Designing a nanobody against an ArsR/SmtB family transcription factor

The target is an ArsR/SmtB family transcription factor from Hyphomicrobiales: MANETSPTPKQDVDGAVAIFTALADPARLRLLVHMARGEAAVSDLAVATGGRLTTVSARLRVLLSARLVARRRDGRSVLYRLADAHVLMLVSNALDHARETRRP

The starting nanobody, numbered sequentially along its chain: QVQLAETGGGLVQPGGARTLSCAASESLSGFYEMGWYRQAPGKPRELVAEIDLIDGTNYGDSLKGRFTISRDNAANTVNLQMNNLAPEDTALYYCNAKLMRGTRRLSYWGQGTQVTVSS

Co-folded model of the target and the binder:
């Protein structure tokens, strides 16, 4: 029988790769930074980023699928939020490193 | 426990300039937003300037481009350049830093530094 209750090292690496794949897009990174301030509806994020509702919705689906964001219903609206502080730490660490290596 | 220390306050003549600095006890990369607020006696605390992880900035409505916020990761400080100061800018200026712990958003404040613009 398969050992379904204990993740393997390969499963952990595959999970991490999925997270980095979802982060490999400037527009998705900007959405994550905007959601640091608080929960937001798709319409709020579209206004903040200058994007179309359908495009922002598609980006959020990728982030949701990678569990980088979560959503909840608030009346007739759906609000998106960062999953937790680890998401911000991933983004900030990448930014810190990129800034260090870009200096001539 | 995050600690924030403001410096650079004091007495300044109208039309003058001043730079406030906020030093954090932890790396700036841990905060998704840092900023400056001010409070004059008898008035509510109001936003002066804030800066996020990607250097996105936001300023209070009444400042009309006279103030500039910047981040210095090497010095671990967030700085506020204030130009063309007027008596209405007299206030206690507070540094603020925001972070997440788990899913909770937390906010930390310095003790403030007084800026007084006098005739």
């Amino acid at each position: 029988m398969a050992n379904e209750t204990s993740p393997t090292p390969k499963q952990d690496v595959d999970g991490a790769v999925a997270i980095f794949t979802a982060l490999a897009d400037p527009a998705r990174l900007r959405l994550l930074v905007h959601m640091a301030r608080g929960e937001a509806a798709v319409s709020d994020l579209a206004v903040a980023t200058g994007g179309r509702l359908t495009t922002v919705s598609a980006r959020l689906r990728v982030l949701l699928s990678a569990r980088l964001v979560a959503r909840r219903r608030d009346g007739r609206s759906v609000l998106y939020r960062l999953a937790d502080a680890h998401v911000l730490m991933l983004v900030s660490n990448a930014l810190d490193h990129a800034r260090e290596t870009r200096r001539p | 426990q995050v600690q924030l220390a403001e410096t650079g306050g004091g007495l300044v003549q109208p039309g003058g300039a001043r730079t406030l600095s906020c030093a954090a006890s932890e790396s700036l990369s841990g905060f998704y937003e840092m900023g400056w607020y001010r409070q004059a006696p008898g008035k509510p605390r109001e936003l002066v300037a804030e800066i996020d992880l990607i250097d996105g900035t936001n300023y209070g409505d009444s400042l009309k481009g006279r103030f500039t916020i910047s981040r210095d990761n090497a010095a671990n400080t967030v700085n506020l350049q204030m130009n063309n100061l007027a008596p209405e800018d007299t206030a206690l200026y507070y540094c603020n830093a925001k972070l997440m712990r788990g899913t909770r958003r937390l906010s930390y404040w310095g003790q403030g530094t007084q800026v007084t613009v006098s005739s």

All structures and binding outcomes here are computed predictions, and none is an experimental measurement.

1. The binder's Tyr32, in CDR1, rests against the target's Ala36, Arg37 and Leu88. What does Y32F do? Predicted binding is improved over the starting design, and this variant becomes the running best. Phe32 keeps the same neighbors, so this largely nonpolar patch probably suits a ring without a hydroxyl.

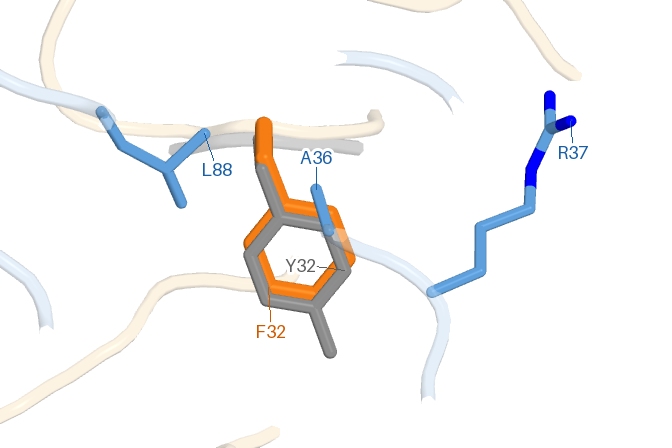
Y32F beside the target's Ala36, Arg37 and Leu88, with the old side chain gray, the new one orange and target residues blue. In every panel, a dashed line is a polar contact in that particular model; the discussion ignores those that don't recur across predictions.

2. The binder's Ser29 meets the target's Ser92 and Asp96, Glu50 grazes Arg37, and Leu53 lies against Val33 and Ser92, with a backbone hydrogen bond to Arg99. How do S29F, E50L and L53F fare together? The variant ranks far worse than the running best. It has no reliable pose, so crowding by the added rings is only a possibility.

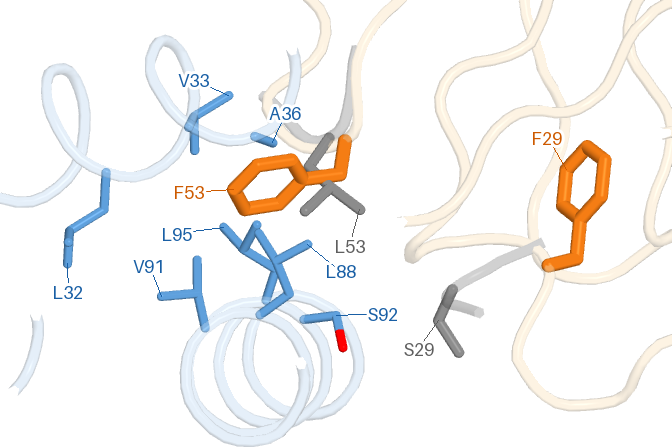
L53F and S29F overlaid on the earlier pose, near the target's Val33, Leu88 and Ser92.

3. Binder Asp55 forms a salt bridge with target Arg99, while binder Arg105 hydrogen-bonds to the backbone of Met35 and Ala36. What if D55L and R105P accompany F32Y at the Ala36 patch? The variant scores far below the running best. Its placement is uncertain, but leucine cannot pair with a charge and proline cannot donate those hydrogen bonds.

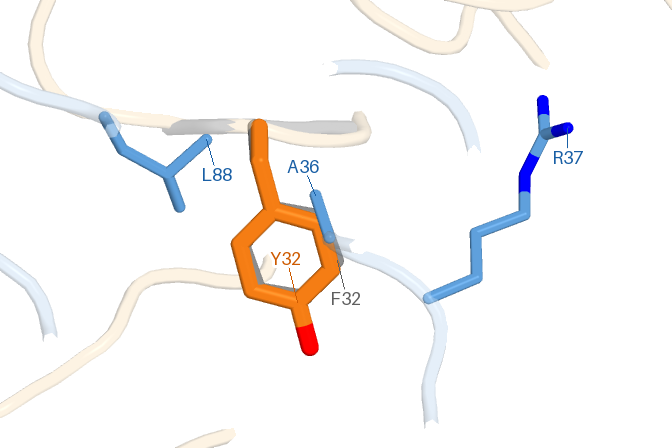
F32Y overlaid on the earlier pose, with the target's Ala36, Arg37 and Leu88.

4. How does F32Y fare with L53D, at the contact with target Val33 and Ser92, and R105I, at the contact with target Met35 and Ala36? Predicted binding is greatly reduced. No dependable complex emerges. A charge beside nonpolar Val33 and the loss of arginine's hydrogen bond donors could both contribute.

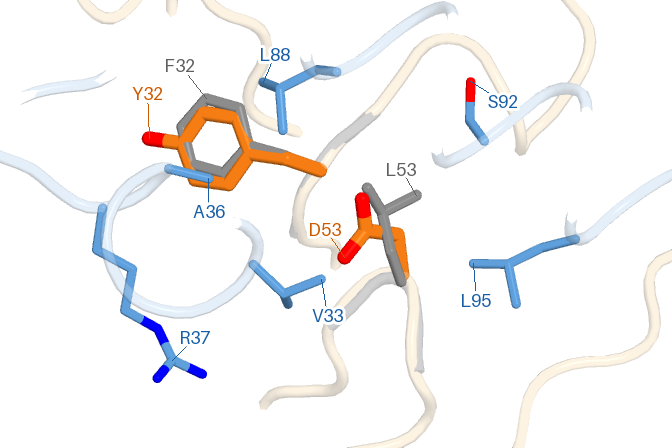
L53D and F32Y overlaid on the earlier pose, near the target's Val33, Ala36 and Leu88.

5. The binder's Glu33 and Asp52 both pair with target Arg37, which Phe32 also touches. Asp52 additionally meets Val33, and Thr103 meets Asp84. What follows from F32M, E33D, D52T and T103S? The variant ranks far worse. The model cannot place it with confidence, perhaps because so much around Arg37 changes at once.

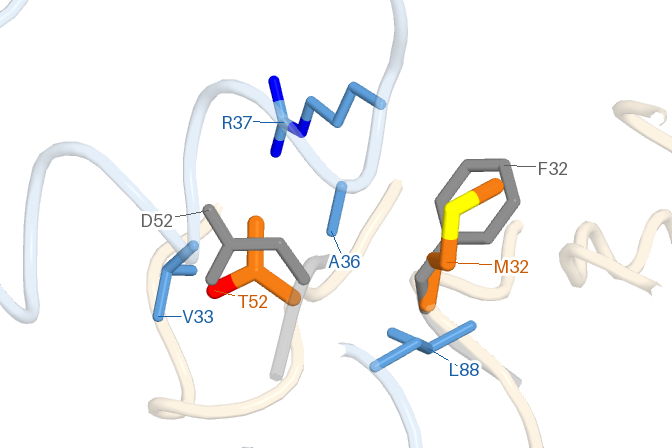
F32M and D52T with the target's Val33, Ala36, Arg37 and Leu88.

6. Consider E33Y, I54V and T103R, where binder Glu33 pairs with target Arg37, Ile54 touches Arg30, Val33 and Leu95, and Thr103 touches Asp84. What is the effect? The variant is predicted to bind more weakly. Tyr33 lies against Arg37 without a salt bridge, Val54 no longer reaches Arg30, and Arg103 sits by the target's like-charged Arg81. These costs may outweigh a new hydrogen bond from binder Asn73 to target Asp96.

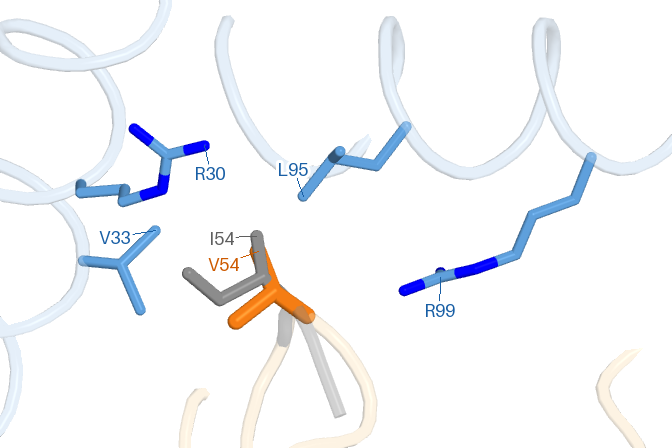
I54V with the target's Arg30, Val33, Leu95 and Arg99.

7. E33L replaces a binder residue salt-bridged to target Arg37, and G56S replaces one with no lasting target contact. How does the pair rank? It ranks better and becomes the running best. Leu33 lies against Arg37 and binder Glu50 takes up a salt bridge with it, though Thr103 leaves target Asp84. Ser56 makes no steady contact. Arg37 may benefit from having both nonpolar cover and an acidic partner, but neither substitution is tested alone.

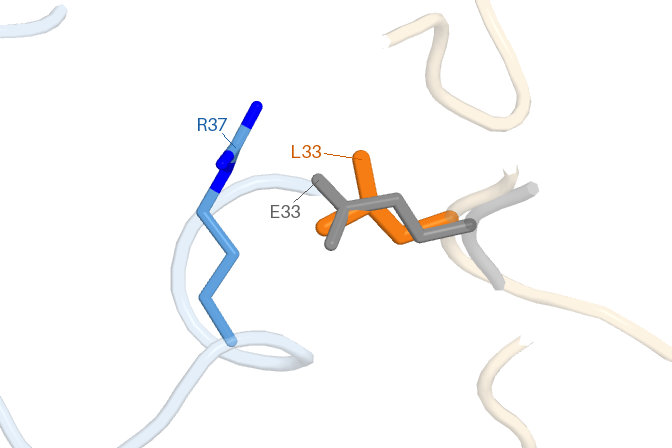
E33L beside the target's Arg37.

8. Binder Ser29 now hydrogen-bonds to target Asp96, Leu33 covers Arg37, and Leu53 meets Val33, Ser92 and Arg99. What do S29I, L33F and L53F do? They are expected to reduce affinity. Ile29 touches Ser92, Asn93 and Asp96, Phe33 stays on Arg37, and Phe53 spreads to Ala36, Leu88 and Val91. However, binder Asp52 leaves Val33 and displaces Glu50 as Arg37's partner, while Ile54 loses Arg30. The extra bulk seems to disturb neighboring contacts.

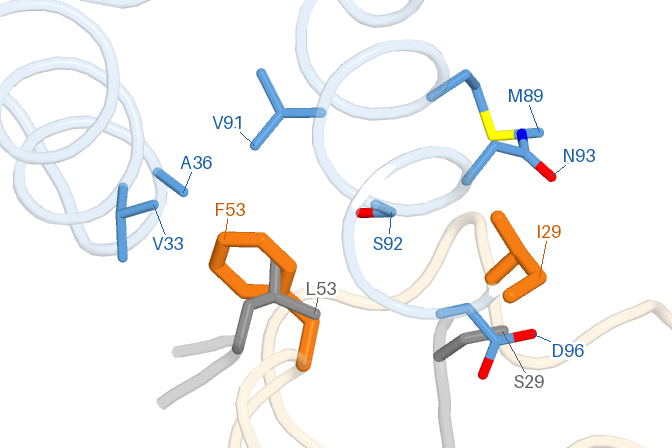
L53F and S29I near the target's Val33, Val91, Ser92 and Asp96.

9. In CDR3, binder Met100 nestles among the target's Leu82, Asp84, Ala85 and Leu88. What if M100F joins E50Y, at the Arg37 salt bridge, and L53E, beside target Val33? The variant scores far below the running best. With no trustworthy pose, a lost ion pair, a poorly placed charge and a rigid ring all remain possible causes.

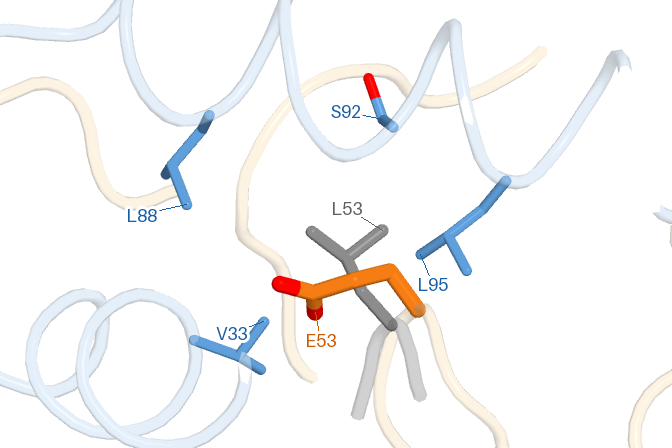
L53E overlaid on the earlier pose, with the target's Val33, Leu88, Ser92 and Leu95.

10. Binder Leu99, in CDR3, has no steady contact with the target. Does L99M matter? Predicted binding is essentially unchanged, and the running best stays. Met99 also remains off the target, which may explain the tolerance, although binder Thr103 regains its contact with target Asp84.

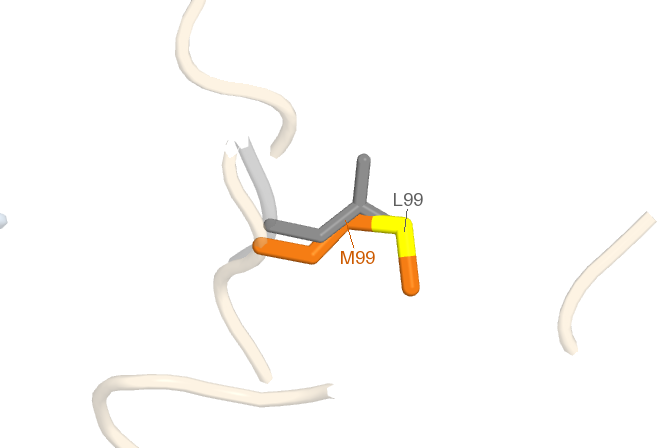
L99M, with no target residue close enough to draw.

11. What happens with L53F beside target Val33 and Ser92, D55N at the salt bridge to target Arg99, and R105P where the binder bonds to the Met35 and Ala36 backbone? The variant ranks far worse. It has no convincing pose. Since variant 8 retains one with Phe53, the lost charge and hydrogen bonds are plausible contributors.

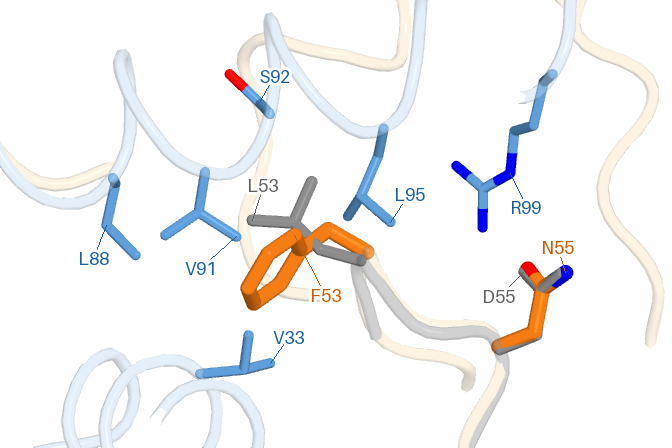
L53F and D55N overlaid on the earlier pose, near the target's Val33, Ser92 and Arg99.

12. Binder Phe32 touches target Ala36 and Leu88, Leu33 touches Arg37, Leu53 touches Val33 and Ser92, and Gly102 shares a backbone hydrogen bond with Ala85. How do F32V, L33Y, L53V and G102A fare? Predicted binding is sharply reduced. The binder's position is unresolved, though the shorter valines may leave the nonpolar surface underfilled.

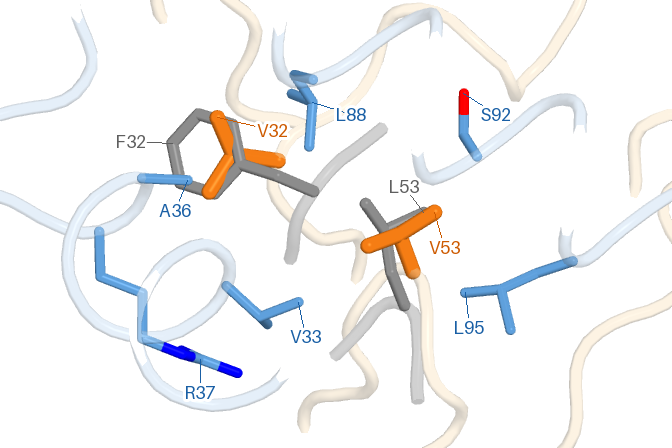
L53V and F32V with the target's Val33, Ala36, Leu88 and Ser92.

13. In the binder's CDR3, Lys98 and Leu106 make no steady target contact, and Arg101 only brushes target Ala85. What do K98R, R101E and L106Y bring? The variant scores above the running best and replaces it. The new residues engage the target no more than the old ones. Binder Thr103 returns to Asp84, while Arg105 loses some packing against Ala36 and Gly38. These contacts do not clearly explain the gain.

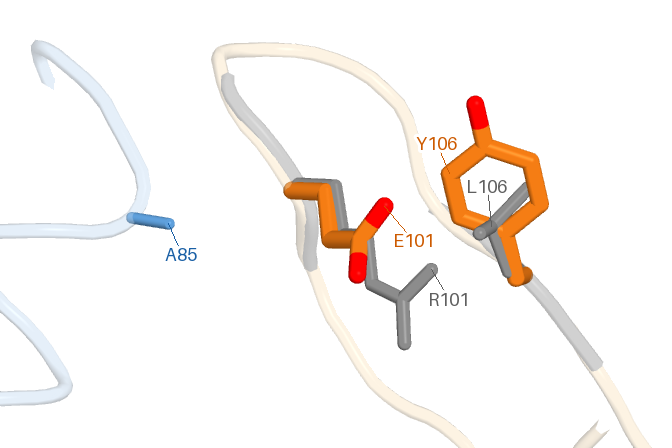
R101E and L106Y with the target's Ala85.

14. Binder Ser107, also in CDR3, has no lasting target contact. What does S107A change? The variant ranks about level with the running best, which is retained. Ala107 stays clear of the target too, so the hydroxyl appears dispensable.

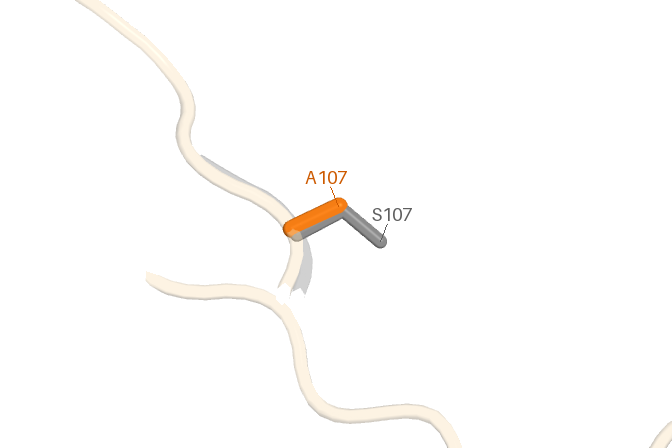
S107A, with no target residue near enough to show.

15. Binder Phe32 lies against the target's Ala36 and Leu88. What is the effect of F32A alone? It is expected to reduce affinity greatly. Ala32 still touches both, but binder Asp52 and Leu53 lose Val33 and Ile54 loses Arg30. Asp52 pairs with Arg37 instead, and Arg105 regains Gly38. The ring probably both fills this patch and helps seat CDR2.

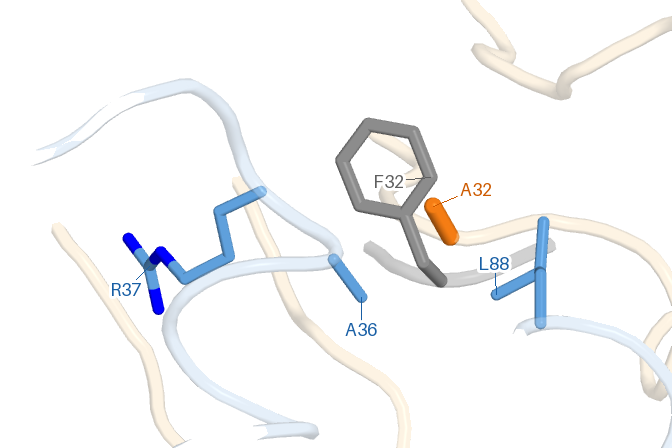
F32A with the target's Ala36, Arg37 and Leu88.

16. Binder Glu50 and Asp55 pair with target Arg37 and Arg99, Met100 fits between Leu82 and Leu88, and Arg105 bonds to the Met35 and Ala36 backbone. How do E50H, D55Q, M100V and R105Y rank? They rank far worse than the running best. No firm pose is found. Removing the acids while altering CDR3 plausibly strips away too many anchors.

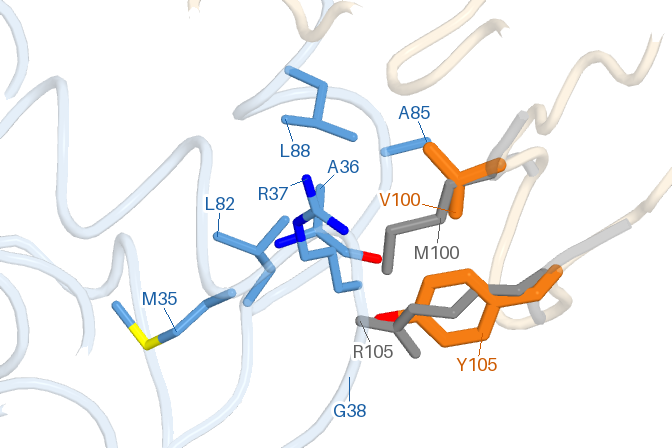
M100V and R105Y overlaid on the earlier pose, near the target's Met35, Ala36, Leu82 and Leu88.

17. Binder Asn58, in CDR2, makes no steady target contact. What comes of N58T? Predicted binding is about the same, so the running best stands. Thr58 just grazes target Arg37, apparently too lightly to matter.

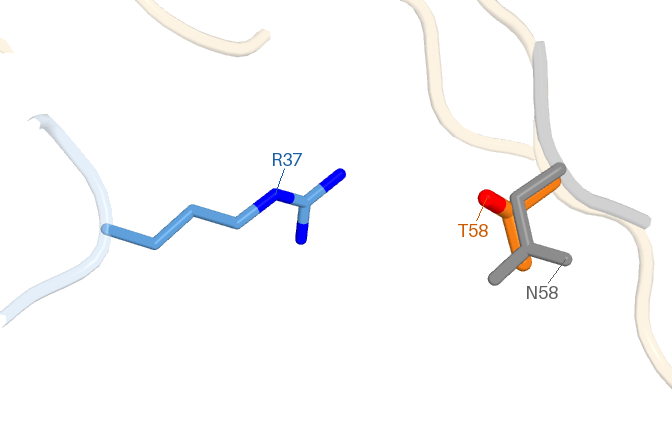
N58T near the target's Arg37.

18. The binder's Leu28, Leu99 and Ser107 lack steady target contacts, while Gly102 hydrogen-bonds to target Ala85, backbone to backbone. What do L28I, L99M, G102S and S107A do together? The variant is predicted to bind more tightly and becomes the running best. Ser102 keeps the backbone bond, and the others stay off the target. L99M and S107A were each neutral earlier, which hints at L28I, G102S or a combined effect. Steadier loops are possible, but the contacts offer no explanation.

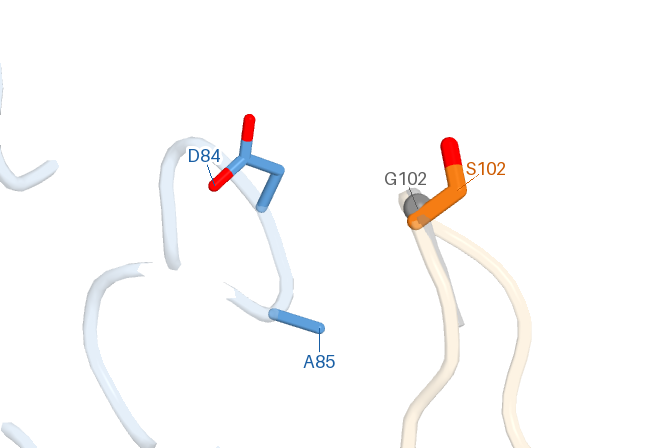
G102S with the target's Asp84 and Ala85.

19. Binder Phe32 meets target Ala36, Arg37 and Leu88, Glu50 pairs with Arg37, and Thr103 touches Asp84. How do F32Y, E50D and T103V compare? The variant scores below the running best. The pose shifts: Tyr32 loses Arg37, Val103 moves to Ala85 and His86, and both Asp50 and Asp52 pair with Arg37. Binder Leu53 trades Val33 for Leu95, while Ser29 and Asp55 lose their bonds to Asp96 and Arg99. The added pairing at Arg37 seemingly fails to offset these losses.

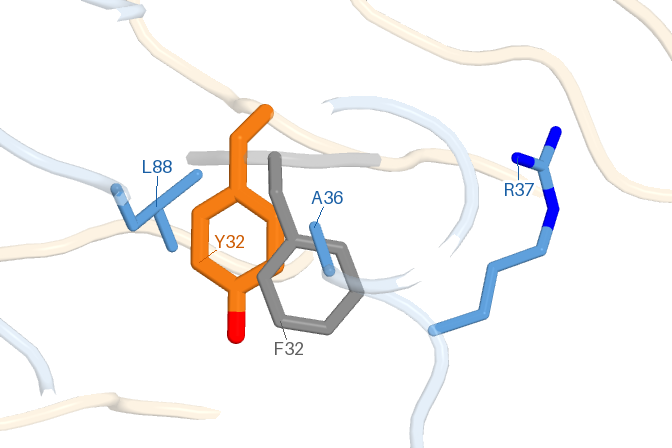
F32Y with the target's Ala36, Arg37 and Leu88.

The best design overall is variant 18, which ranks far better than the start and has a confidently predicted interface. It carries L28I, Y32F, E33L, G56S, K98R, L99M, R101E, G102S, L106Y and S107A.

Its sequence is: QVQLAETGGGLVQPGGARTLSCAASESISGFFLMGWYRQAPGKPRELVAEIDLIDSTNYGDSLKGRFTISRDNAANTVNLQMNNLAPEDTALYYCNARMMESTRRYAYWGQGTQVTVSS

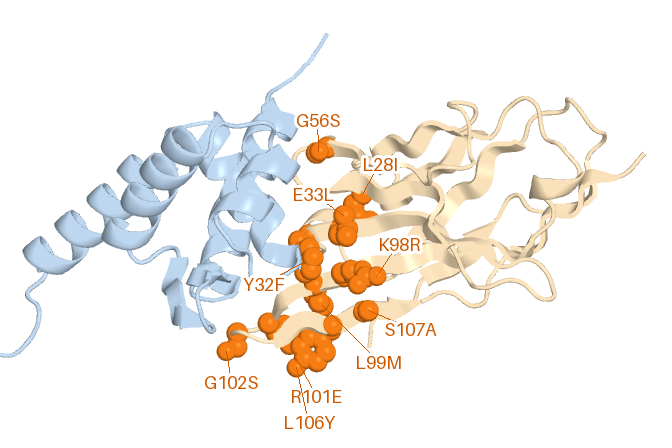
The final complex, with the target pale blue, the binder pale orange and side chains that differ from the start as orange spheres.

The predictions favor nonpolar side chains against this target's helical face. The clearest case is phenylalanine at binder position 32, over Ala36 and Leu88, where single substitutions place it above tyrosine and far above alanine. The best design also keeps Leu53 and Ile54 against target Val33, and flexible Met100 between Leu82 and Leu88.

Around this core, the predictions favor matched polar partners. Target Arg37 takes binder Leu33 for cover and Glu50 for charge, Arg99 pairs with Asp55, and Asp96 hydrogen-bonds to Ser29. In CDR3, Arg105 bonds to the target backbone at Met35 and Ala36, a small residue at 102 bonds to Ala85, and Thr103 rests on Asp84.

The predictions argue against shrinking position 32. Less certainly, because these substitutions come only in groups, they also argue against charge or extra bulk at 53, a positive charge at 103 near target Arg81, removing the acids at 50 and 55, and replacing Met100 or Arg105.